Scientist: How does a small helical protein grip a surface made mostly of loops, where exposed aromatic rings lie among arginines and bare backbone? That is the problem at this site on a Microbacteriaceae acyltransferase.

The target sequence is MDERVRMHSSDEAPIELADDVNIYRGAELFGPLTIGRGTFLNRDVYVKPGVTFGVRVAVGPFTRFLTEGHEIGVRASRAGKKNSKPIRVEDGAWIGGDVTVLGGVTIGAGSVVASGSLVNRDVPPNAVVAGVPARLVRTIGAEANPVPPEDEQAVPDGRIRRWLSLGR

The starting minibinder, 85 residues long, is HHDHDLSDDSEDLAEMAEGMMDRLEEYLSDPGVPKITDKELVELADFYHALGRIAADEDVDDEEAERMFDRYDKLLMRIAISQNS

Folding the sequences together gives this model.
């Protein structure tokens, strides 16, 4: 059975993929979207418009980046005006599966977001967060945070993993 | 060890990598991160990246994949022992 990656882009809302980006089956992505080198999005990841992923980010399956919502409207319709707040996921972050990330959040470099978390506030660099809503569990110490190499491992073949082929 | 079973079918490698990633996701589930050292957590994150490449990229070298699977098994064994001590 063929499971596609769905990409929704335009000249005004481009999807920009760097080298060595891998997007697994069933993902659905909306531009504007930037994805840095070596980043991996697992199956069925859902990315609404206005997300920036840094380099070497990993995202678990079924995780959703929800930049769009509505202001609370009048009694006749509580889903009022649309709003959109960007999401940034900085270098080296590992976001688990079934995570929900709300608009306006920055997930800091090297941070870890436990599977099943709801992220409604910024995550500091090197923080490990978990829960609904996500709370700090610990901070990864400097001795465990070497600077990621820019060597062959980060761009082993220099090719983007035929990102459209995952939509098969 | 005779590695030919993994090297004979790239879809088998992808399925194995997928399963390993799913197990790492369970490790990372609520109530949060398991009791492991910061260094072990970073190692798991590195393996998740490597496994994602194997799952998504049919061109991955079989020998490289096998080395990663072996390192993954050894890492999980170390963590399991420390959790029980």
């Amino acid at each position: 059975m063929d499971e596609r990656v769905r990409m929704h882009s335009s000249d005004e809302a481009p999807i920009e993929l760097a080298d060595d980006v891998n997007i697994y089956r069933g993902a659905e992505l909306f531009g504007p979207l930037t994805i840095g080198r070596g980043t991996f999005l697992n199956r069925d990841v859902y990315v609404k418009p206005g997300v920036t992923f840094g380099v070497r980010v990993a995202v678990g399956p079924f995780t959703r980046f929800l930049t769009e919502g509505h202001e609370i409207g009048v009694r006749a319709s509580r889903a009022g005006k649309k709003n959109s707040k960007p999401i940034r996921v900085e270098d080296g972050a590992w976001i688990g599966g079934d995570v929900t990330v709300l608009g306006g959040v920055t997930i800091g470099a090297g941070s870890v977001v436990a599977s099943g978390s709801l992220v409604n506030r910024d995550v500091p660099p090197n923080a490990v967060v978990a829960g609904v809503p996500a709370r700090l569990v610990r901070t990864i110490g400097a001795e465990a945070n070497p600077v990621p190499p820019e060597d062959e491992q980060a761009v082993p073949d220099g090719r983007i993993r035929r990102w459209l082929s995952l939509g098969r | 060890h005779h590695d030919h079973d993994l090297s004979d079918d790239s879809e088998d490698l992808a399925e194995m990598a997928e399963g390993m990633m799913d197990r790492l996701e369970e490790y990372l589930s609520d109530p949060g991160v398991p009791k492991i050292t910061d260094k072990e957590l970073v190692e798991l994150a590195d393996f998740y990246h490597a496994l994602g490449r194997i799952a998504a990229d049919e061109d991955v070298d079989d020998e490289e994949a096998e080395r990663m699977f072996d390192r993954y098994d050894k890492l999980l064994m170390r963590i399991a022992i420390s959790q029980n001590s």

Colleague: It has to cover the rings while offering partners to the polar groups. Every structure and outcome here is a computed prediction, with no binding measurements behind it. In the starting model, the binder's first and third helices make most of the contacts, and both rest against the target's Trp94 and Phe40.

Scientist: Each step changes the binder and is compared with the incumbent, the best design so far. What does p.Glu58Gln do?

Colleague: It is predicted to be very harmful. Glu58, in a binder loop, only grazes the target's Arg161, and with glutamine the model finds no convincing arrangement of the complex. Losing a negative charge near arginine may matter, but so faint a contact hardly explains the effect.

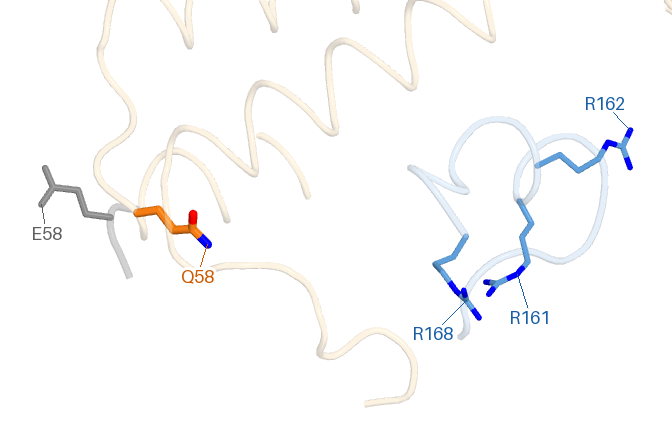
The p.Glu58Gln site near target Arg161, Arg162 and Arg168, with the old side chain gray, the new one orange and target residues blue. In every panel, a dashed line is a polar contact in that particular model; a bond that most other predictions lack is treated as absent in the text.

Scientist: And p.Ala50Lys, in the third helix?

Colleague: That variant is a better predicted binder and becomes the incumbent. Neither alanine nor lysine keeps up a contact with the target. Elsewhere, the binder's Asp30 now packs against target Ala130, but the contacts offer no clear reason for the gain.

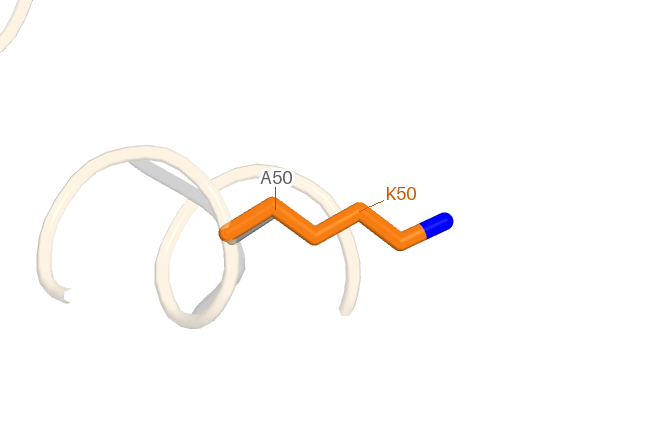
The p.Ala50Lys site, with no target residue near enough to draw.

Scientist: What about p.Glu58Gln now that Lys50 is present?

Colleague: Again it is expected to reduce affinity sharply. Glu58 has no persistent target partner in this background, yet glutamine still leaves the placement of the binder uncertain. The cause remains unexplained, and glutamate stays.

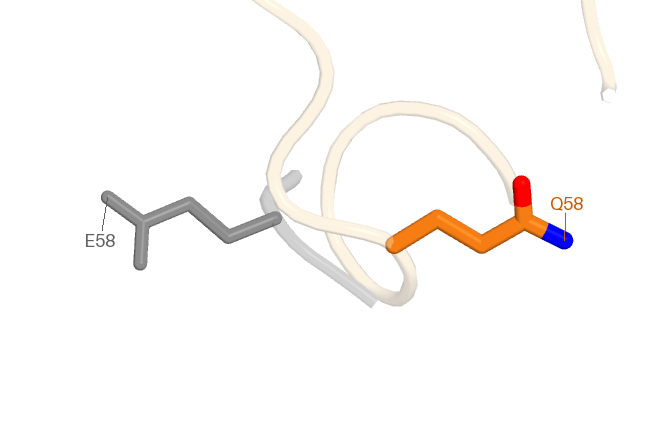
The p.Glu58Gln site, with no target residue within drawing range.

Scientist: How does p.Arg53Lys fare, also in the third helix?

Colleague: The replacement is predicted to be harmless, with no real gain, so the incumbent stands. Arginine has no lasting target contact here, whereas lysine forms a salt bridge with target Asp20. An exposed ion pair may yield little because both charges are already well served by water.

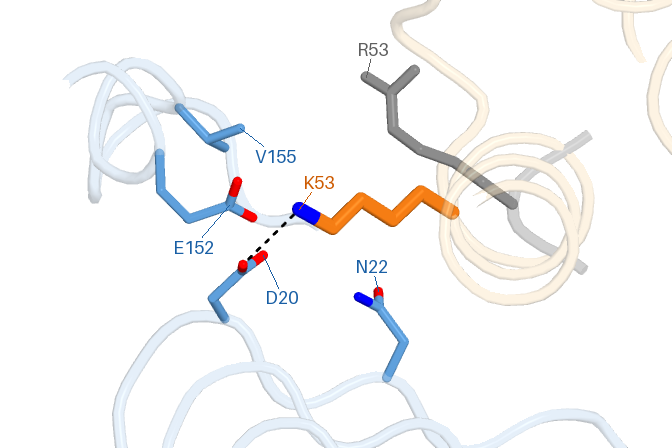
The p.Arg53Lys site with target Asp20, Asn22, Glu152 and Val155.

Scientist: What happens next door with p.Gly52Val?

Colleague: It gives a poorer predicted binder. Glycine just brushes target Phe40, and valine packs against that ring. However, binder Glu18 loses its salt bridge to target Arg43, and binder Ala55 stops packing on target Tyr24. The added bulk may nudge the helices away from their other partners.

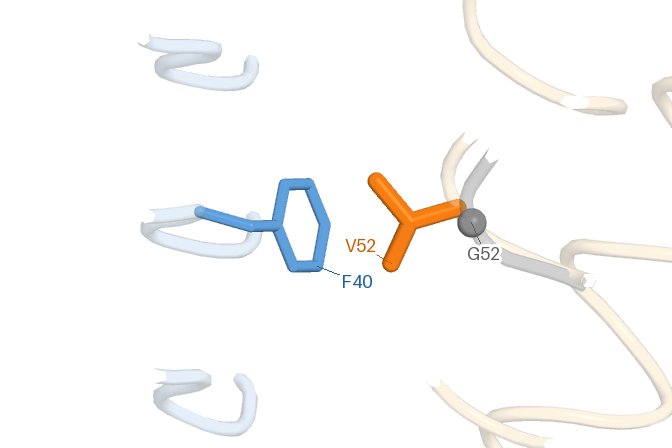
The p.Gly52Val site beside target Phe40, with the earlier binder superimposed on the new pose.

Scientist: Take p.Asp38Asn, early in the third helix.

Colleague: A large drop in affinity is expected. Asp38 forms a salt bridge with target Arg138, packs against Ile140 and hydrogen-bonds to the backbone of Gly141. With asparagine, no reliable complex emerges. Since the shape is nearly unchanged, the missing charge is the likely cause.

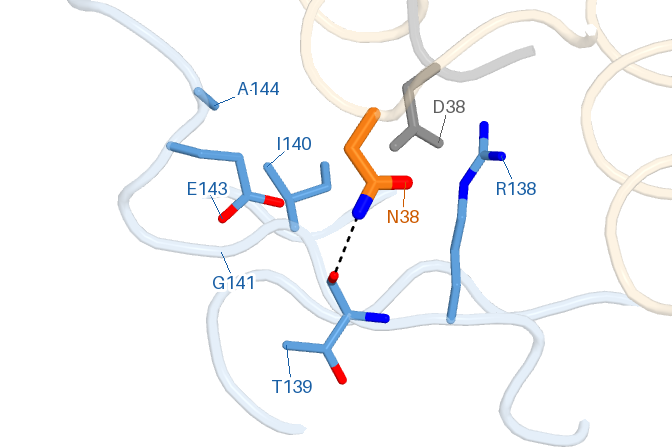
The p.Asp38Asn site with target Arg138, Thr139, Ile140, Gly141, Glu143 and Ala144.

Scientist: And p.Ala56Val, toward that helix's other end?

Colleague: This one is predicted to be strongly harmful. Both side chains pack against target Asn22, but the valine variant sits differently on the target. Valine branches right beside the backbone, which helices tolerate poorly and which may be awkward at such close quarters.

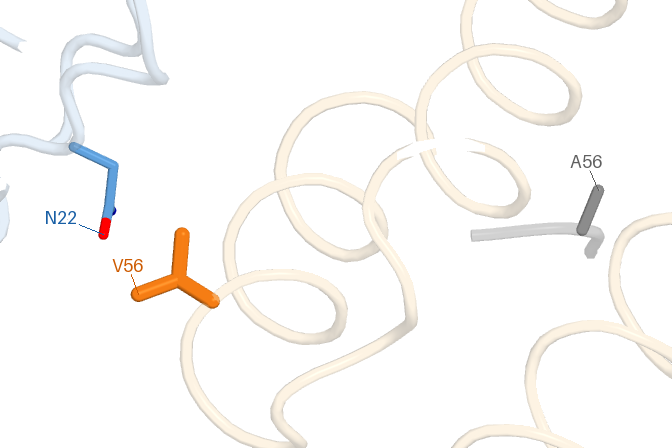
The p.Ala56Val site beside target Asn22, with the earlier binder overlaid on the new pose.

Scientist: What does p.His49Tyr do in the middle of the helix?

Colleague: It makes a far poorer predicted binder. His49 lies against target Arg56, Val57 and Ala58 and hydrogen-bonds to the Arg56 backbone. With tyrosine, the model cannot settle on a binding mode, perhaps because the longer ring has too little room.

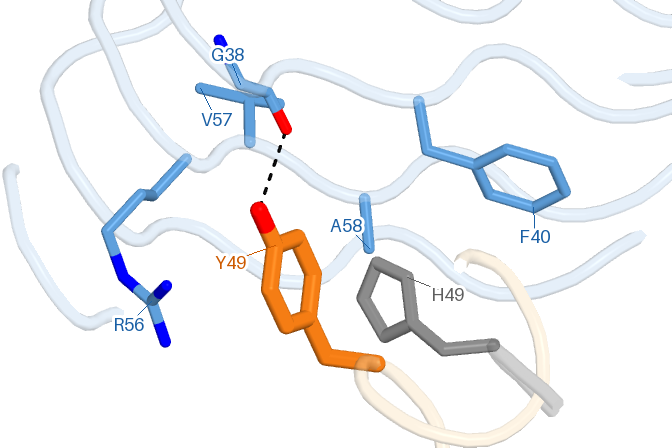
The p.His49Tyr site with target Gly38, Phe40, Arg56, Val57 and Ala58.

Scientist: How about p.Leu44Arg, on the same helix?

Colleague: It is expected to reduce affinity greatly. Leu44 rests on target Trp94, and the arginine variant has no dependable docking position. Arginine can stack on tryptophan, but here it probably puts a charge where a nonpolar side chain is needed.

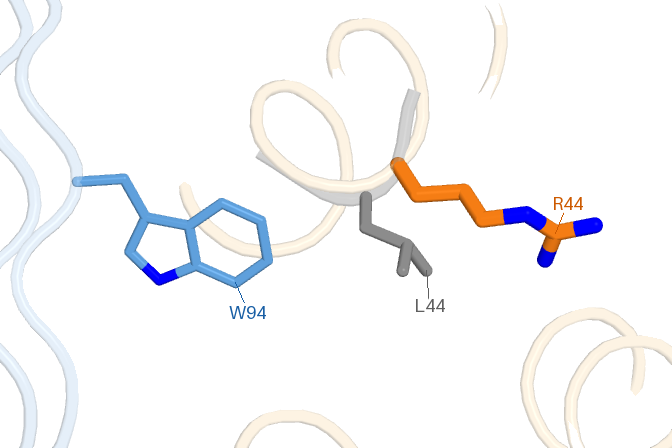
The p.Leu44Arg site beside target Trp94.

Scientist: Over on the first helix, what comes of p.Met21Tyr?

Colleague: The variant is a much poorer predicted binder. Methionine packs against target Phe40. Tyrosine keeps that contact and reaches Asn42, but binder Glu18 no longer packs on target Tyr24. A rigid ring may disturb a fit that flexible methionine accommodates.

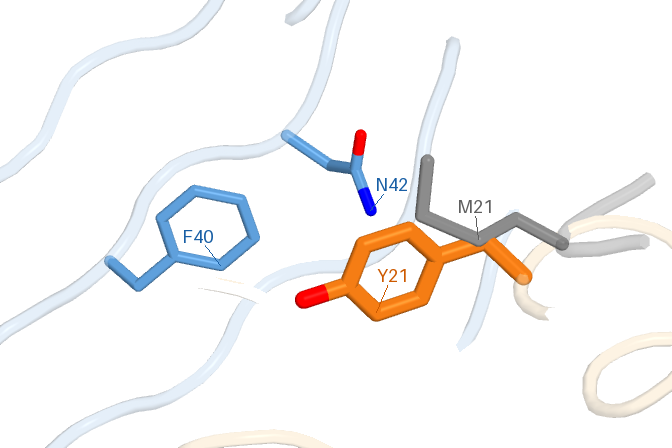
The p.Met21Tyr site with target Phe40 and Asn42.

Scientist: And p.Leu41Tyr, back in the third helix?

Colleague: That is predicted to be severely harmful. In the incumbent, Leu41 makes only glancing contact with target Trp94, Val112, Val128 and Arg138. Tyrosine leaves the complex without a trustworthy pose, suggesting that the space around leucine cannot take a large ring with a hydroxyl.

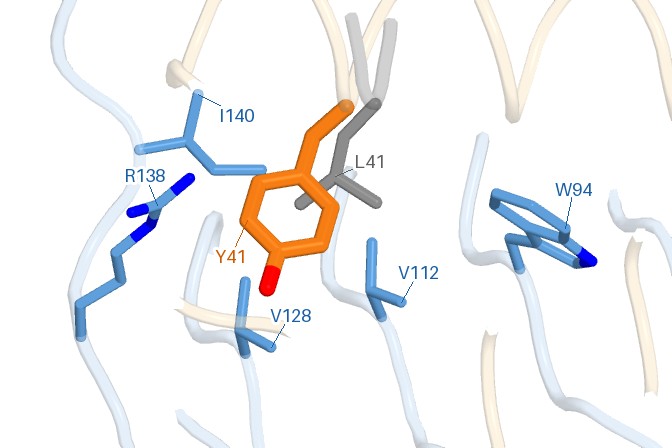
The p.Leu41Tyr site with target Trp94, Val112, Val128, Arg138 and Ile140.

Scientist: What about p.Ala45His, one turn along?

Colleague: It is predicted to be helpful, and joins Lys50 in the new incumbent. Alanine packs on target Trp94, while histidine keeps that contact and extends to Gly92. Its flat ring plausibly covers surface that a methyl group leaves open, helped by the target glycine's lack of a side chain.

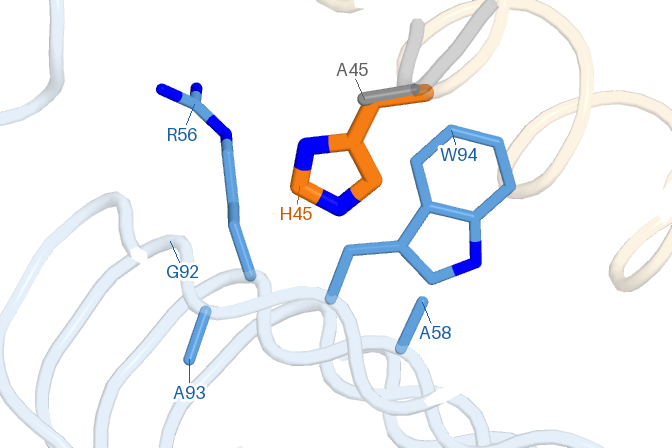
The p.Ala45His site with target Arg56, Ala58, Gly92, Ala93 and Trp94.

Scientist: How does p.Lys39Arg compare, earlier in that helix?

Colleague: Affinity is expected to stay about the same, and lysine is kept. Either side chain merely skims target Ala144, so exchanging one positive group for another probably matters little. Binder His49 loses a hydrogen bond to the backbone of target Gly38, at no evident cost.

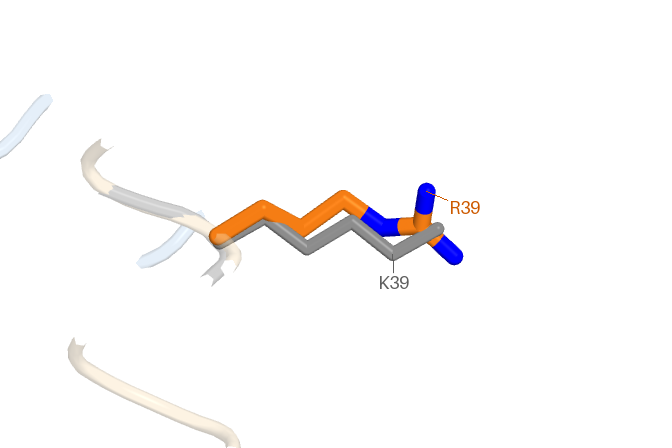
The p.Lys39Arg site, with no target residue close enough to appear.

Scientist: What is the effect of p.Glu18Gln in the first helix?

Colleague: It is expected to reduce affinity. Glu18 forms salt bridges with target Arg25 and Arg43, hydrogen-bonds to Tyr24, and packs against Tyr24 and Arg43. Glutamine retains only the Tyr24 packing, which suggests that the carboxylate holds this polar cluster together.

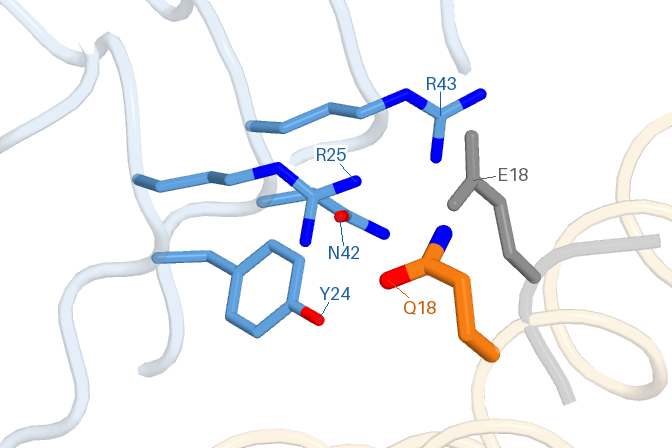
The p.Glu18Gln site with target Tyr24, Arg25, Asn42 and Arg43.

Scientist: And p.Ala56Met?

Colleague: It is predicted to be harmless but no improvement, so alanine remains. Methionine extends the packing from target Asn22 to Ile23 and Tyr24. Binder Leu41 gains packing on target Trp94 and Val112, while binder His49 loses it on target Val57. Since this longer side chain is tolerated, valine's trouble probably lies in its branching rather than its size.

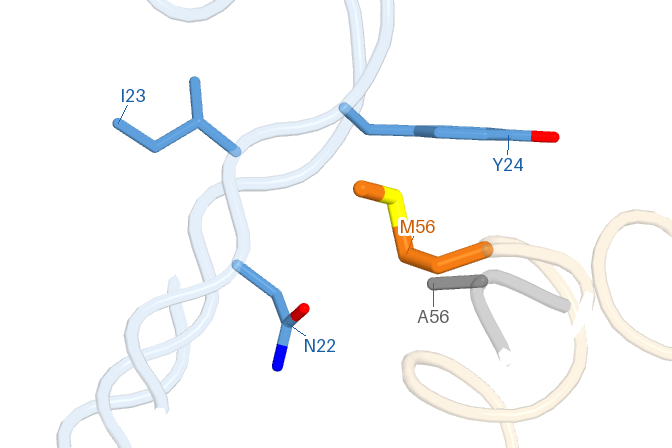
The p.Ala56Met site with target Asn22, Ile23 and Tyr24, the earlier binder superimposed on the new pose.

Scientist: What does p.Asp38Glu do?

Colleague: The result is a poorer predicted binder, though the loss is smaller than with asparagine. Glutamate keeps the packing on target Ile140 and the hydrogen bond to the Gly141 backbone, but loses the Arg138 salt bridge and Ala144 contact. Its extra methylene seems to misplace the charge, so both charge and reach appear to count.

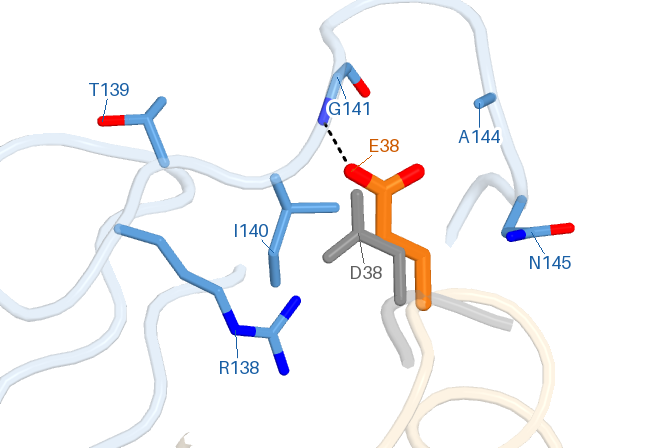
The p.Asp38Glu site with target Arg138, Thr139, Ile140, Gly141, Ala144 and Asn145.

Scientist: How does p.His49Leu fare?

Colleague: It is expected to enhance affinity and becomes the incumbent. Leucine keeps the packing on target Arg56 and Ala58, giving up Val57 and the hydrogen bonds to the Gly38 and Arg56 backbones. Binder His45 now bonds to that Arg56 backbone instead, while binder Arg53 and Ala56 gain packing on target Asn22 and Tyr24, respectively. The binder also loses a backbone hydrogen bond from its Glu25 to target Ser115, and its Pro34 leaves target Val137. Compact, nonpolar leucine may let the helix seat better than either histidine or tyrosine does.

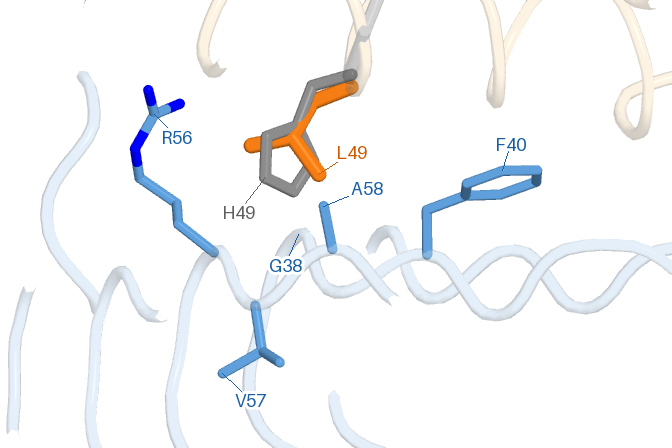
The p.His49Leu site with target Gly38, Phe40, Arg56, Val57 and Ala58.

Scientist: Which design comes out best overall?

Colleague: The one carrying p.Ala45His, p.His49Leu and p.Ala50Lys. It is a far better predicted binder than the starting design, and its interface is modelled with confidence.

Its sequence is HHDHDLSDDSEDLAEMAEGMMDRLEEYLSDPGVPKITDKELVELHDFYLKLGRIAADEDVDDEEAERMFDRYDKLLMRIAISQNS

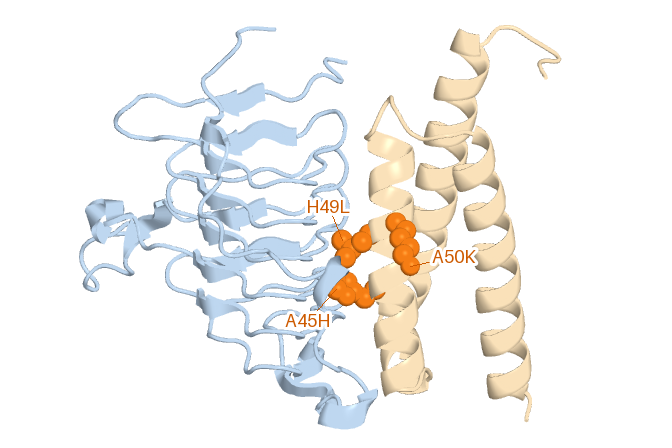
The whole final complex, with the target pale blue, the binder pale orange and side chains that differ from the start as orange spheres.

Scientist: So what does this target want from a binder?

Colleague: The predictions favor a closely fitted, largely nonpolar center. Binder Leu44 and His45 cover target Trp94, Met21 meets target Phe40, and Leu49 lies against target Arg56 and Ala58. Binder Leu28 and Tyr48 also pack on Trp94, and Glu25 hydrogen-bonds to target Gly97 and Ser115, though no step tests those positions.

Around that center, they favor precisely placed acids: binder Asp38 for target Arg138, and binder Glu18 for target Arg25 and Arg43. Binder Lys50 and Glu58 are preferred too, for reasons the contacts leave open.

On the binder, the predictions argue against neutralizing those acids, lengthening Asp38, putting arginine at 44, tyrosine at 21, 41 or 49, or valine at 52 or 56. They favor an added contact only when the surrounding fit holds up.